A lysine projects from a helix of the target, a dUTPase from Bacillota, into the face of the 119-residue nanobody that serves as the starting binder. All structures and binding effects described here are predicted by a model, and none is an experimental finding.

Target: MRFTITQLRELQGELDARIFKQHDTDRKRTRIDRCLALSVEIGELANETRCFKYWSVRPASTREVLLEELEDSIHFLLSLGIDLEDQSDFIEGEDDGKHLSETFLDFYSATSTLTFDFTLENYLACFKFVAVLAEKLGFSESDLVEFYLKKNMKNHQRQDTHY

Starting binder: QVQLAETGGGLVQPGGARTLSCAASESISSINVMGWYRQAPGKPRELVAEILKLGATFYGDSLKGRFTISRDNAANTVNLQMNNLAPEDTALYYCNAFDIRNGVSRNYWGQGTQVTVSS

Folding the sequences together gives this model.
Amino acid sequence: MRFTITQLRELQGELDARIFKQHDTDRKRTRIDRCLALSVEIGELANETRCFKYWSVRPASTREVLLEELEDSIHFLLSLGIDLEDQSDFIEGEDDGKHLSETFLDFYSATSTLTFDFTLENYLACFKFVAVLAEKLGFSESDLVEFYLKKNMKNHQRQDTHY
Amino acid sequence: QVQLAETGGGLVQPGGARTLSCAASESISSINVMGWYRQAPGKPRELVAEILKLGATFYGDSLKGRFTISRDNAANTVNLQMNNLAPEDTALYYCNAFDIRNGVSRNYWGQGTQVTVSS
């Protein structure tokens, strides 16, 4: 799939500025925390797919829950891309043909590489896994955009109730 | 360094209206967040309104509908239209600019302009 990110990155920058103002912080001071948060959100998505739970017969969570967890990863990736001055218009990724657990482990590996070698090349290699996972989970670009916009609005509303 | 200068304060009758203006020393189109805060005697400073670089606006509780924040790019000002003013709106009103450059945030404040609503 191709995932157009130019407008979403601008919206993320607006939200980030508002959050940083309200919490008296900035990009430099939060980068390691945003990297950790990305790693957490990858794990939360994996939990909702239940792909690694060989001891259970319970199905994955609903489409809406999976989309919401994927959007939490998109949030932090867009935010980190602003630190790197990413000017990419879109990311691309295809179904990798792997077991979903292997795809998640590859994503973790790319996230760890980005965390400790913070470059645009490692960032784009990491963000690609959003498109790979979207293909494997059966999500379209319009699904990703719709759920990003919903989450972005919700995040702004949370800031409305805090100093 | 962004310098901010507020104008438009003064004495107002209850139910009246007033526009505050904040002039900036740099282009307001490049600043991430601009806004208005107020502080009444003996109270903490509180958000009145803010406007983001792309134009989204946010307001303090109970002020929505009476107060409107806007940008005037031609005048390079951020304006606060205040309607139906009441004595509880009496405060020192501050302009604020919050900007992130090279990953580092900078917060700038004006000196404030007094709005007094007669009671």

Numbering runs sequentially along each chain, without an antibody scheme. That lysine is target Lys21, which forms a salt bridge with binder Glu50. Each mutant is compared with the template, the best design so far.

The first mutant is Val33Asn/Asn96Arg. In the binder, CDR1 Val33 rests against target Ala17 and Lys21, and CDR3 Asn96 hydrogen-bonds to Lys21. The pair comes out far behind in the prediction, with no reliable binding pose. Arginine may repel the lysine, though losing valine's nonpolar surface could matter as much.

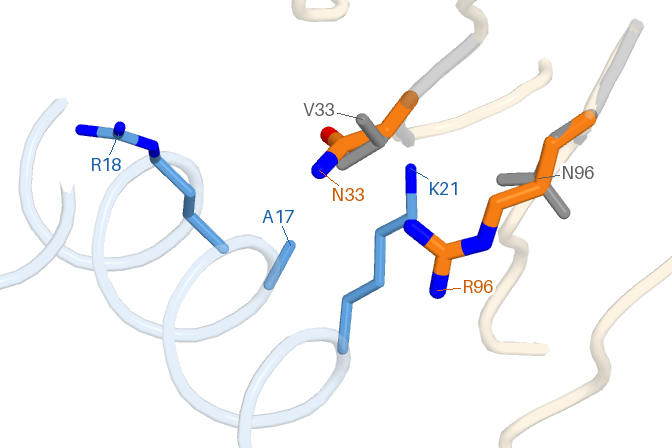
Val33Asn/Asn96Arg overlaid on the template pose by target Ala17, Arg18 and Lys21, with old side chains gray, new ones orange and target residues blue. Each close-up shows one of several predicted models, with close polar atoms joined by dashes; a bond that most other predictions lack is treated as absent in the text.

Ala56Leu enlarges a CDR2 residue that has no consistent contact with the target. The prediction puts it far behind, and the binder's placement becomes uncertain. The contacts offer no explanation.

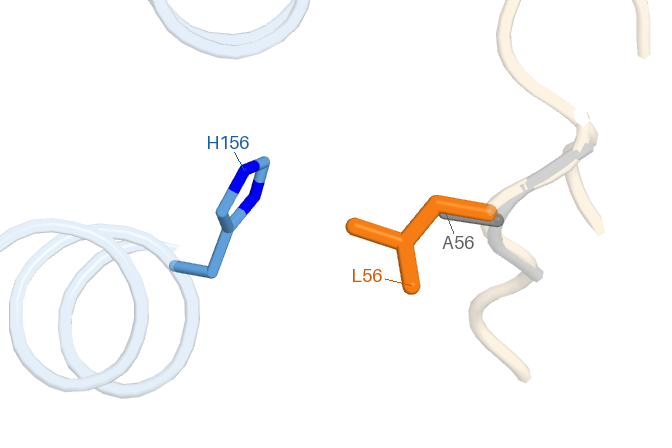
Ala56Leu near target His156.

In CDR1, Asn32Val replaces a polar side chain lying against target Ala17. This mutant comes out behind. Valine touches target Glu14 as well as Ala17, and binder Phe98 reaches Ala17, but binder Val33 loses Lys21. That loss may outweigh the added packing.

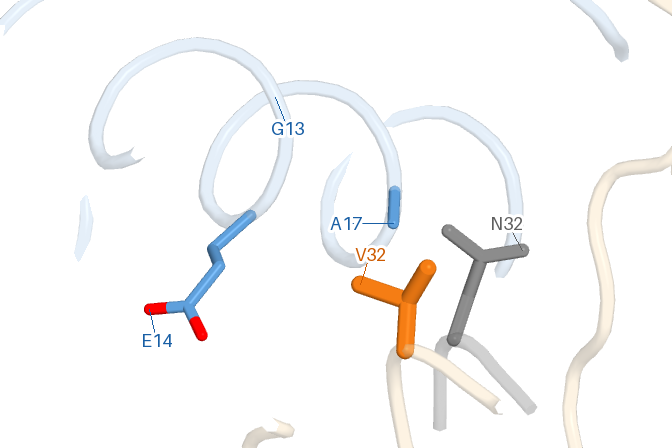
Asn32Val with target Gly13, Glu14 and Ala17.

Phe98Trp/Val104Leu enlarges two CDR3 residues: Phe98 sits against target Phe20 and Lys21, and Val104 against target Lys28. The mutant falls far behind, and the model cannot place it with confidence. Either larger side chain might crowd the loop.

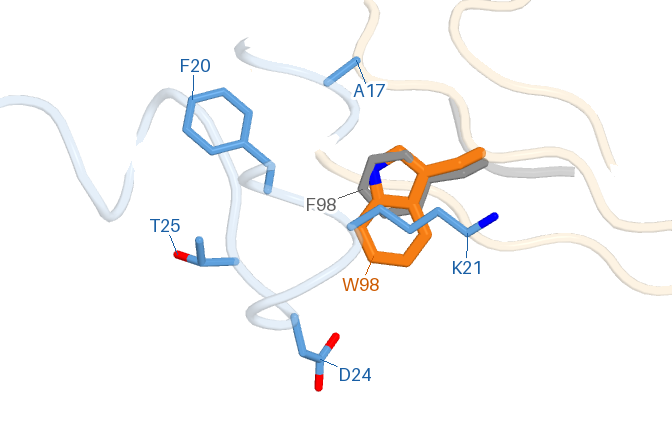
Phe98Trp with target Ala17, Phe20, Lys21 and Thr25.

Next is Phe58Leu/Ser105Ile. CDR2 Phe58 lies against target Arg18 and His156, while CDR3 Ser105 hydrogen-bonds to the backbone of target Thr25 and, through its own backbone, to Asp26. In the prediction the pair lands far behind, without a dependable pose. Losing either the flat ring or the hydroxyl could be responsible.

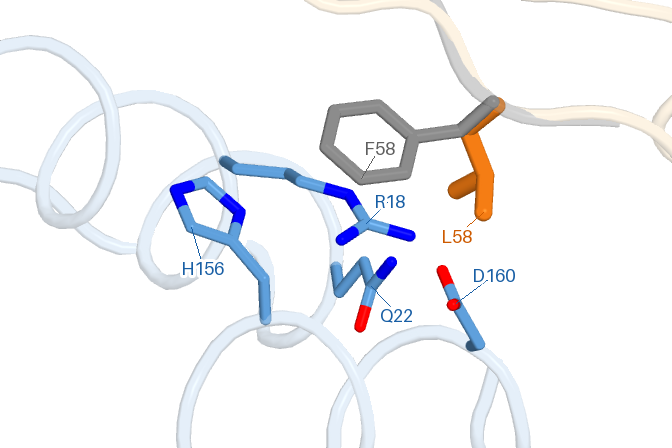
Phe58Leu overlaid on the template pose by target Arg18 and His156.

Leu54Tyr/Val104Thr alters CDR2 Leu54, which touches target Glu10 and Glu14 and hydrogen-bonds to Glu14 through its backbone, along with Val104 beside target Lys28. It comes out far behind, its position unresolved. Tyrosine may be too bulky, or threonine too polar for the lysine's hydrocarbon stem.

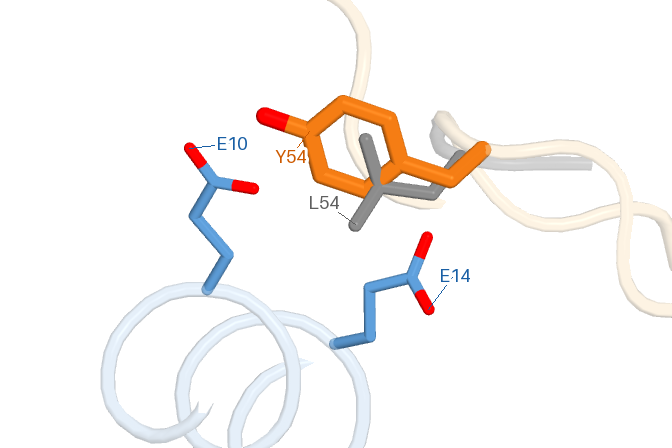
Leu54Tyr with target Glu10 and Glu14.

Leu52His changes another CDR2 leucine resting on target Glu14. This replacement alone leaves the binder far behind in the prediction, with no settled pose. A rigid, polar ring probably fits the glutamate's nonpolar stem less well than leucine does.

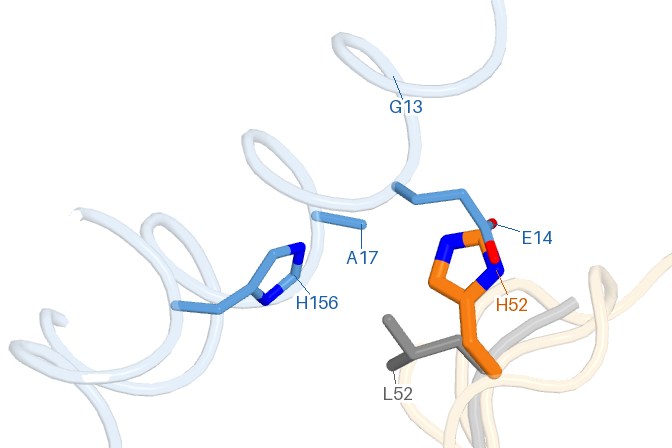
Leu52His overlaid on the template pose by target Glu14, Ala17 and His156.

Leu52Pro/Leu54Ile replaces both leucines that cover target Glu14. The result is far behind the template, and no convincing complex emerges. Proline restricts the backbone and isoleucine branches close to it, so either could distort CDR2.

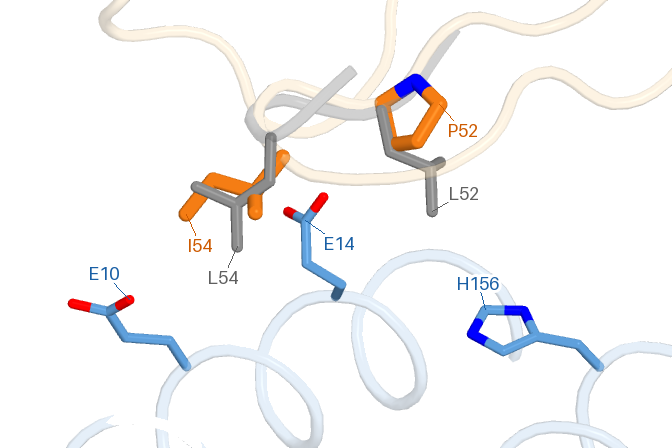
Leu52Pro/Leu54Ile overlaid on the template pose by target Glu10, Glu14 and His156.

Between those leucines, Lys53Asn replaces a residue that only grazes target Glu14. It comes out behind in the prediction. Asparagine is equally marginal there, and binder Ser105 gains packing against target Asp26. Removing a positive charge near the glutamate is a plausible cost.

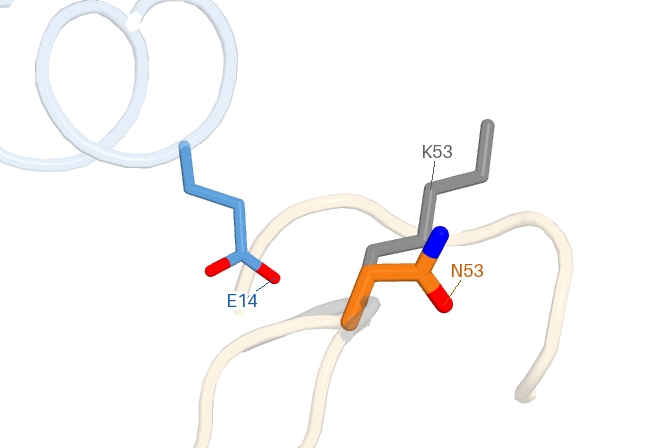
Lys53Asn with target Glu14.

Asn96Arg/Gly103Lys changes the asparagine bonded to target Lys21 and a CDR3 glycine whose backbone hydrogen-bonds with that of target Arg27 and Lys28. The prediction places it far behind and yields no trustworthy pose. Both replacements bring positive charge toward positive target residues, so repulsion seems likely, though neither is tested alone.

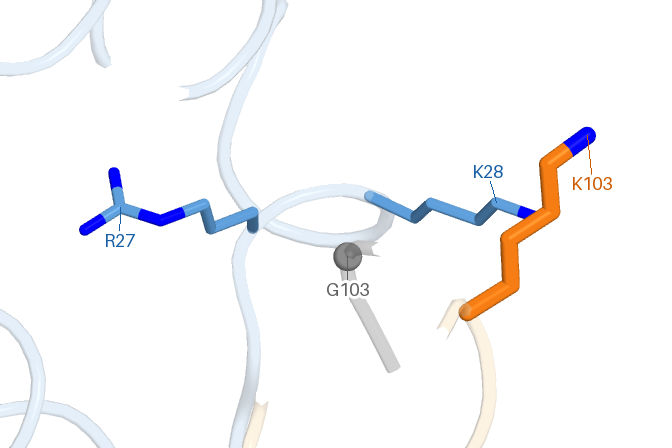
Gly103Lys overlaid on the template pose by target Arg27 and Lys28.

Leu52Ala/Gly103Asn shortens the leucine on target Glu14 and gives the same glycine a side chain. This mutant ends up behind. Ala52 still touches Glu14, while Asn103 keeps the backbone pairing, contacts target Arg27 and Asp83, and hydrogen-bonds to the Asp83 backbone. Position 103 evidently has room, but either replacement could carry the cost.

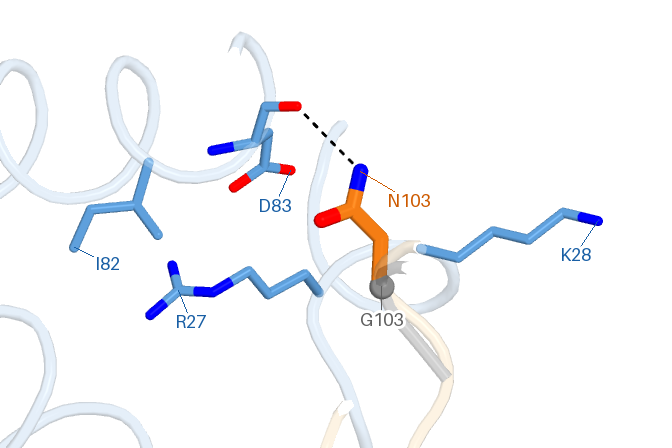
Gly103Asn with target Arg27, Lys28, Ile82 and Asp83.

Asn96Asp turns the amide that hydrogen-bonds to target Lys21 into a carboxylate. It comes out ahead in the prediction and becomes the template. The hydrogen bond is now a salt bridge, joining the one from binder Glu50. Complementary charge with almost no change in shape is the likely benefit, consistent with both Arg96 mutants faring badly.

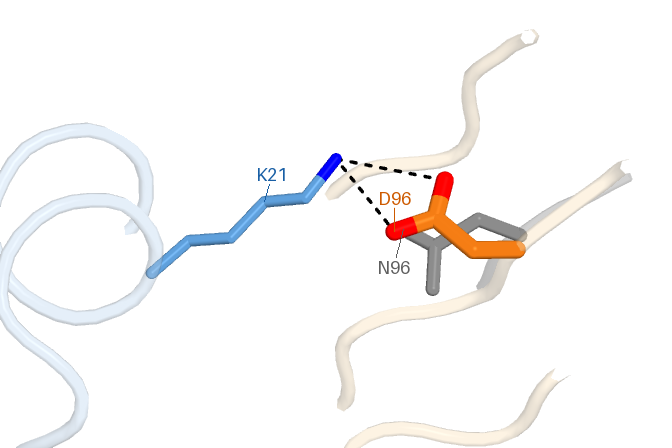
Asn96Asp with target Lys21.

On this template, Gly103Leu adds a nonpolar side chain where the backbone pairs with target Arg27 and Lys28. The prediction has it behind. The pairing survives and leucine settles against target Arg27 and Asp83, but binder Asn32 loses target Ala17, perhaps reflecting a small shift in the binder's seating.

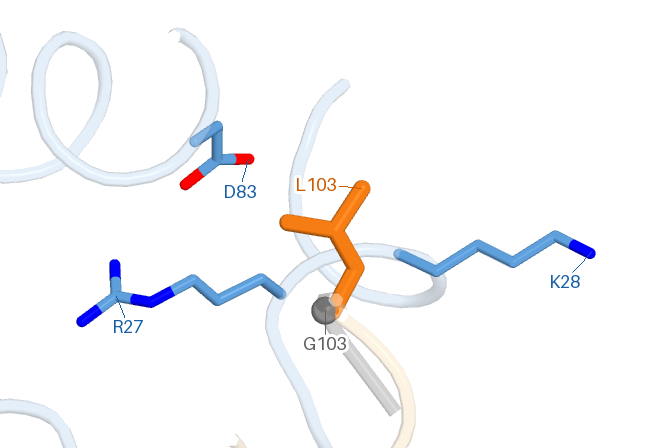
Gly103Leu with target Arg27, Lys28 and Asp83.

Asp96Asn/Phe98Ile undoes the new salt bridge to target Lys21 and replaces the ring lying against Phe20 and Lys21. It drops far behind, with no credible pose. The starting design binds in the model with Asn96, so the lost pose points to Ile98. With the Trp98 mutant, this suggests a space well matched to phenylalanine.

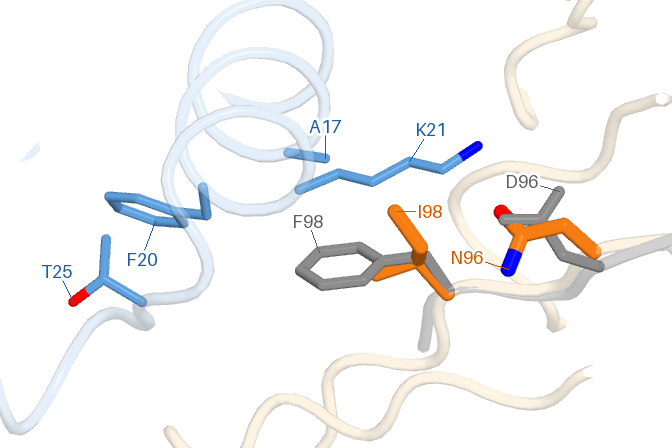
Asp96Asn/Phe98Ile overlaid on the template pose by target Phe20 and Lys21.

Lys53Arg keeps the positive charge on the residue that brushes target Glu14. It comes out about level in the prediction, and the template stays. Arg53 makes a backbone hydrogen bond to Glu14, with no evident net benefit.

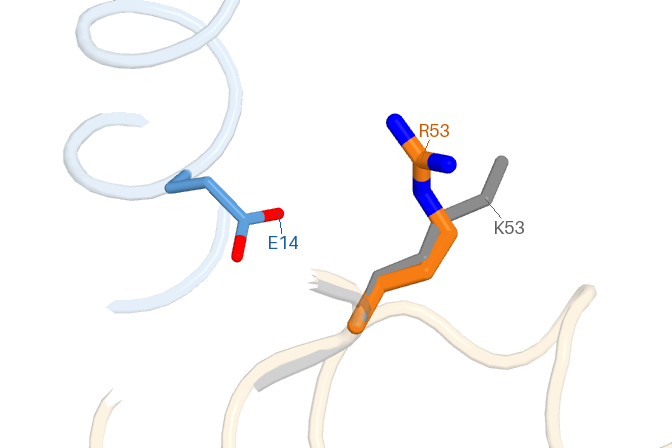
Lys53Arg with target Glu14.

Asp99Arg/Gly103Leu reverses the charge of a CDR3 residue with no lasting target contact and again replaces the glycine paired with target Arg27 and Lys28. The combination comes out ahead, and both replacements enter the template. Leu103 retains the pairing and lies against target Arg27, Lys28 and Asp83. Since leucine alone fell behind, Arg99 makes the difference in this setting. It has no steady contact either, so its effect may be indirect, perhaps through loop shape.

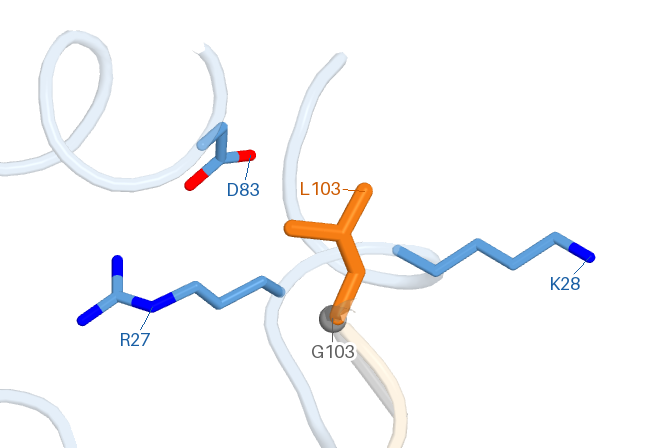
Gly103Leu with target Arg27, Lys28 and Asp83.

Leu54Tyr/Phe58Thr replaces the leucine on target Glu10 and Glu14 and the ring against target Arg18 and His156. Far behind in the prediction, this mutant has no well-defined pose. Each position has now appeared in two such mutants, though always with a second replacement, so the blame cannot be divided.

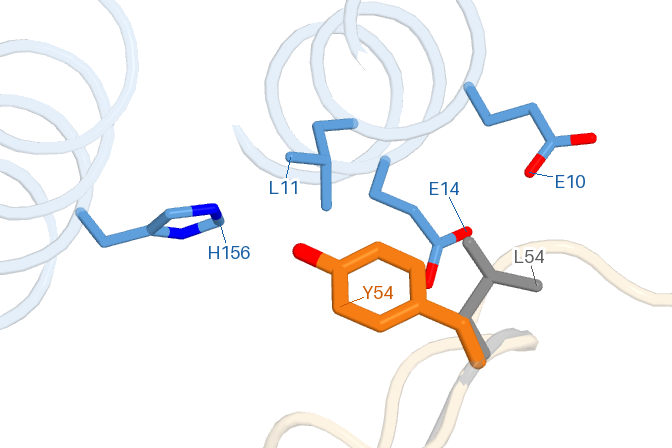
Leu54Tyr overlaid on the template pose by target Glu10, Leu11, Glu14 and His156.

Then comes Lys53Arg/Ser105Gly. In the current template, the Lys53 backbone hydrogen-bonds to target Glu14, while Ser105 bonds to the backbone of target Thr25 and touches Asp26. The mutant comes out ahead in the prediction and is kept. Arg53 preserves its bond, and Gly105 gives up Thr25 but makes a backbone hydrogen bond to Asp26. Glycine may let CDR3 sit more comfortably against this target loop, though Arg53 was level only on an earlier template and could also contribute.

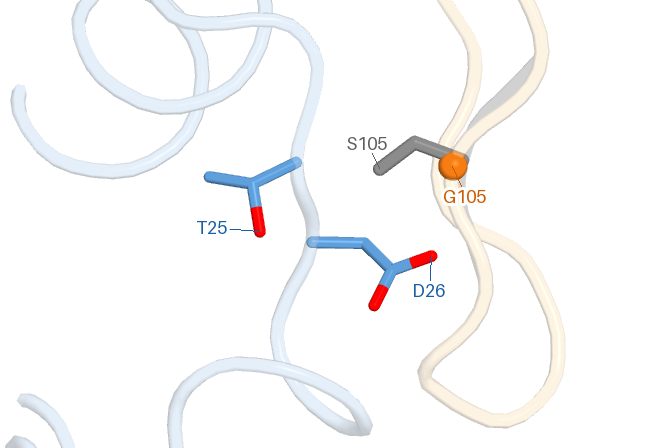
Ser105Gly with target Thr25 and Asp26.

That mutant is the best overall. It carries Lys53Arg/Asn96Asp/Asp99Arg/Gly103Leu/Ser105Gly and comes out far ahead of the starting design in the prediction, with a confidently modelled interface.

Final binder: QVQLAETGGGLVQPGGARTLSCAASESISSINVMGWYRQAPGKPRELVAEILRLGATFYGDSLKGRFTISRDNAANTVNLQMNNLAPEDTALYYCDAFRIRNLVGRNYWGQGTQVTVSS

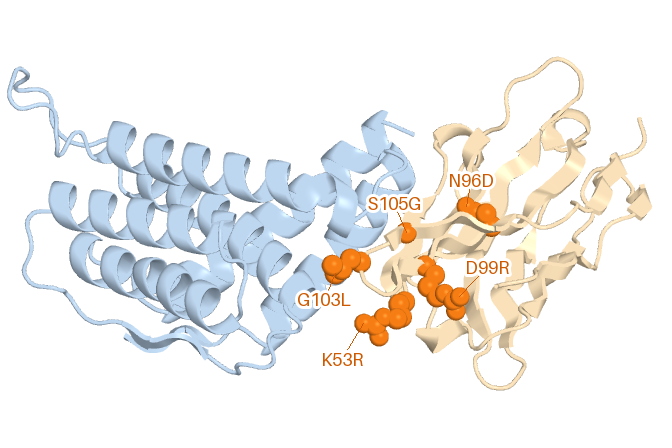
The whole final complex, with the target pale blue, the binder pale orange and side chains that differ from the start as orange spheres.

The predictions favor a binder that meets target Lys21 with negative charge from Glu50 and Asp96, supported by a hydrogen bond from Tyr37. Nonpolar binder residues cover the surrounding helical surface: Val33, Phe98 and Ile100 around target Ala17, Phe20 and Lys21, Leu52 and Leu54 on Glu14, and Phe58 on Arg18 and His156. Binder position 53 does better with a positive side chain than with asparagine.

Along target Asp26 to Lys28, the models favor backbone hydrogen bonds from binder positions 103 and 105, with Val104 against Lys28. Leu103 comes out ahead only alongside Arg99, and Gly105 is tested only with Arg53. The replacements to avoid on their own are Val32, His52, Asn53 and Leu56. Evidence from paired replacements also argues against positive charge facing Lys21 and against changing the rings at 58 and 98. Extra contacts alone do not ensure better predicted binding.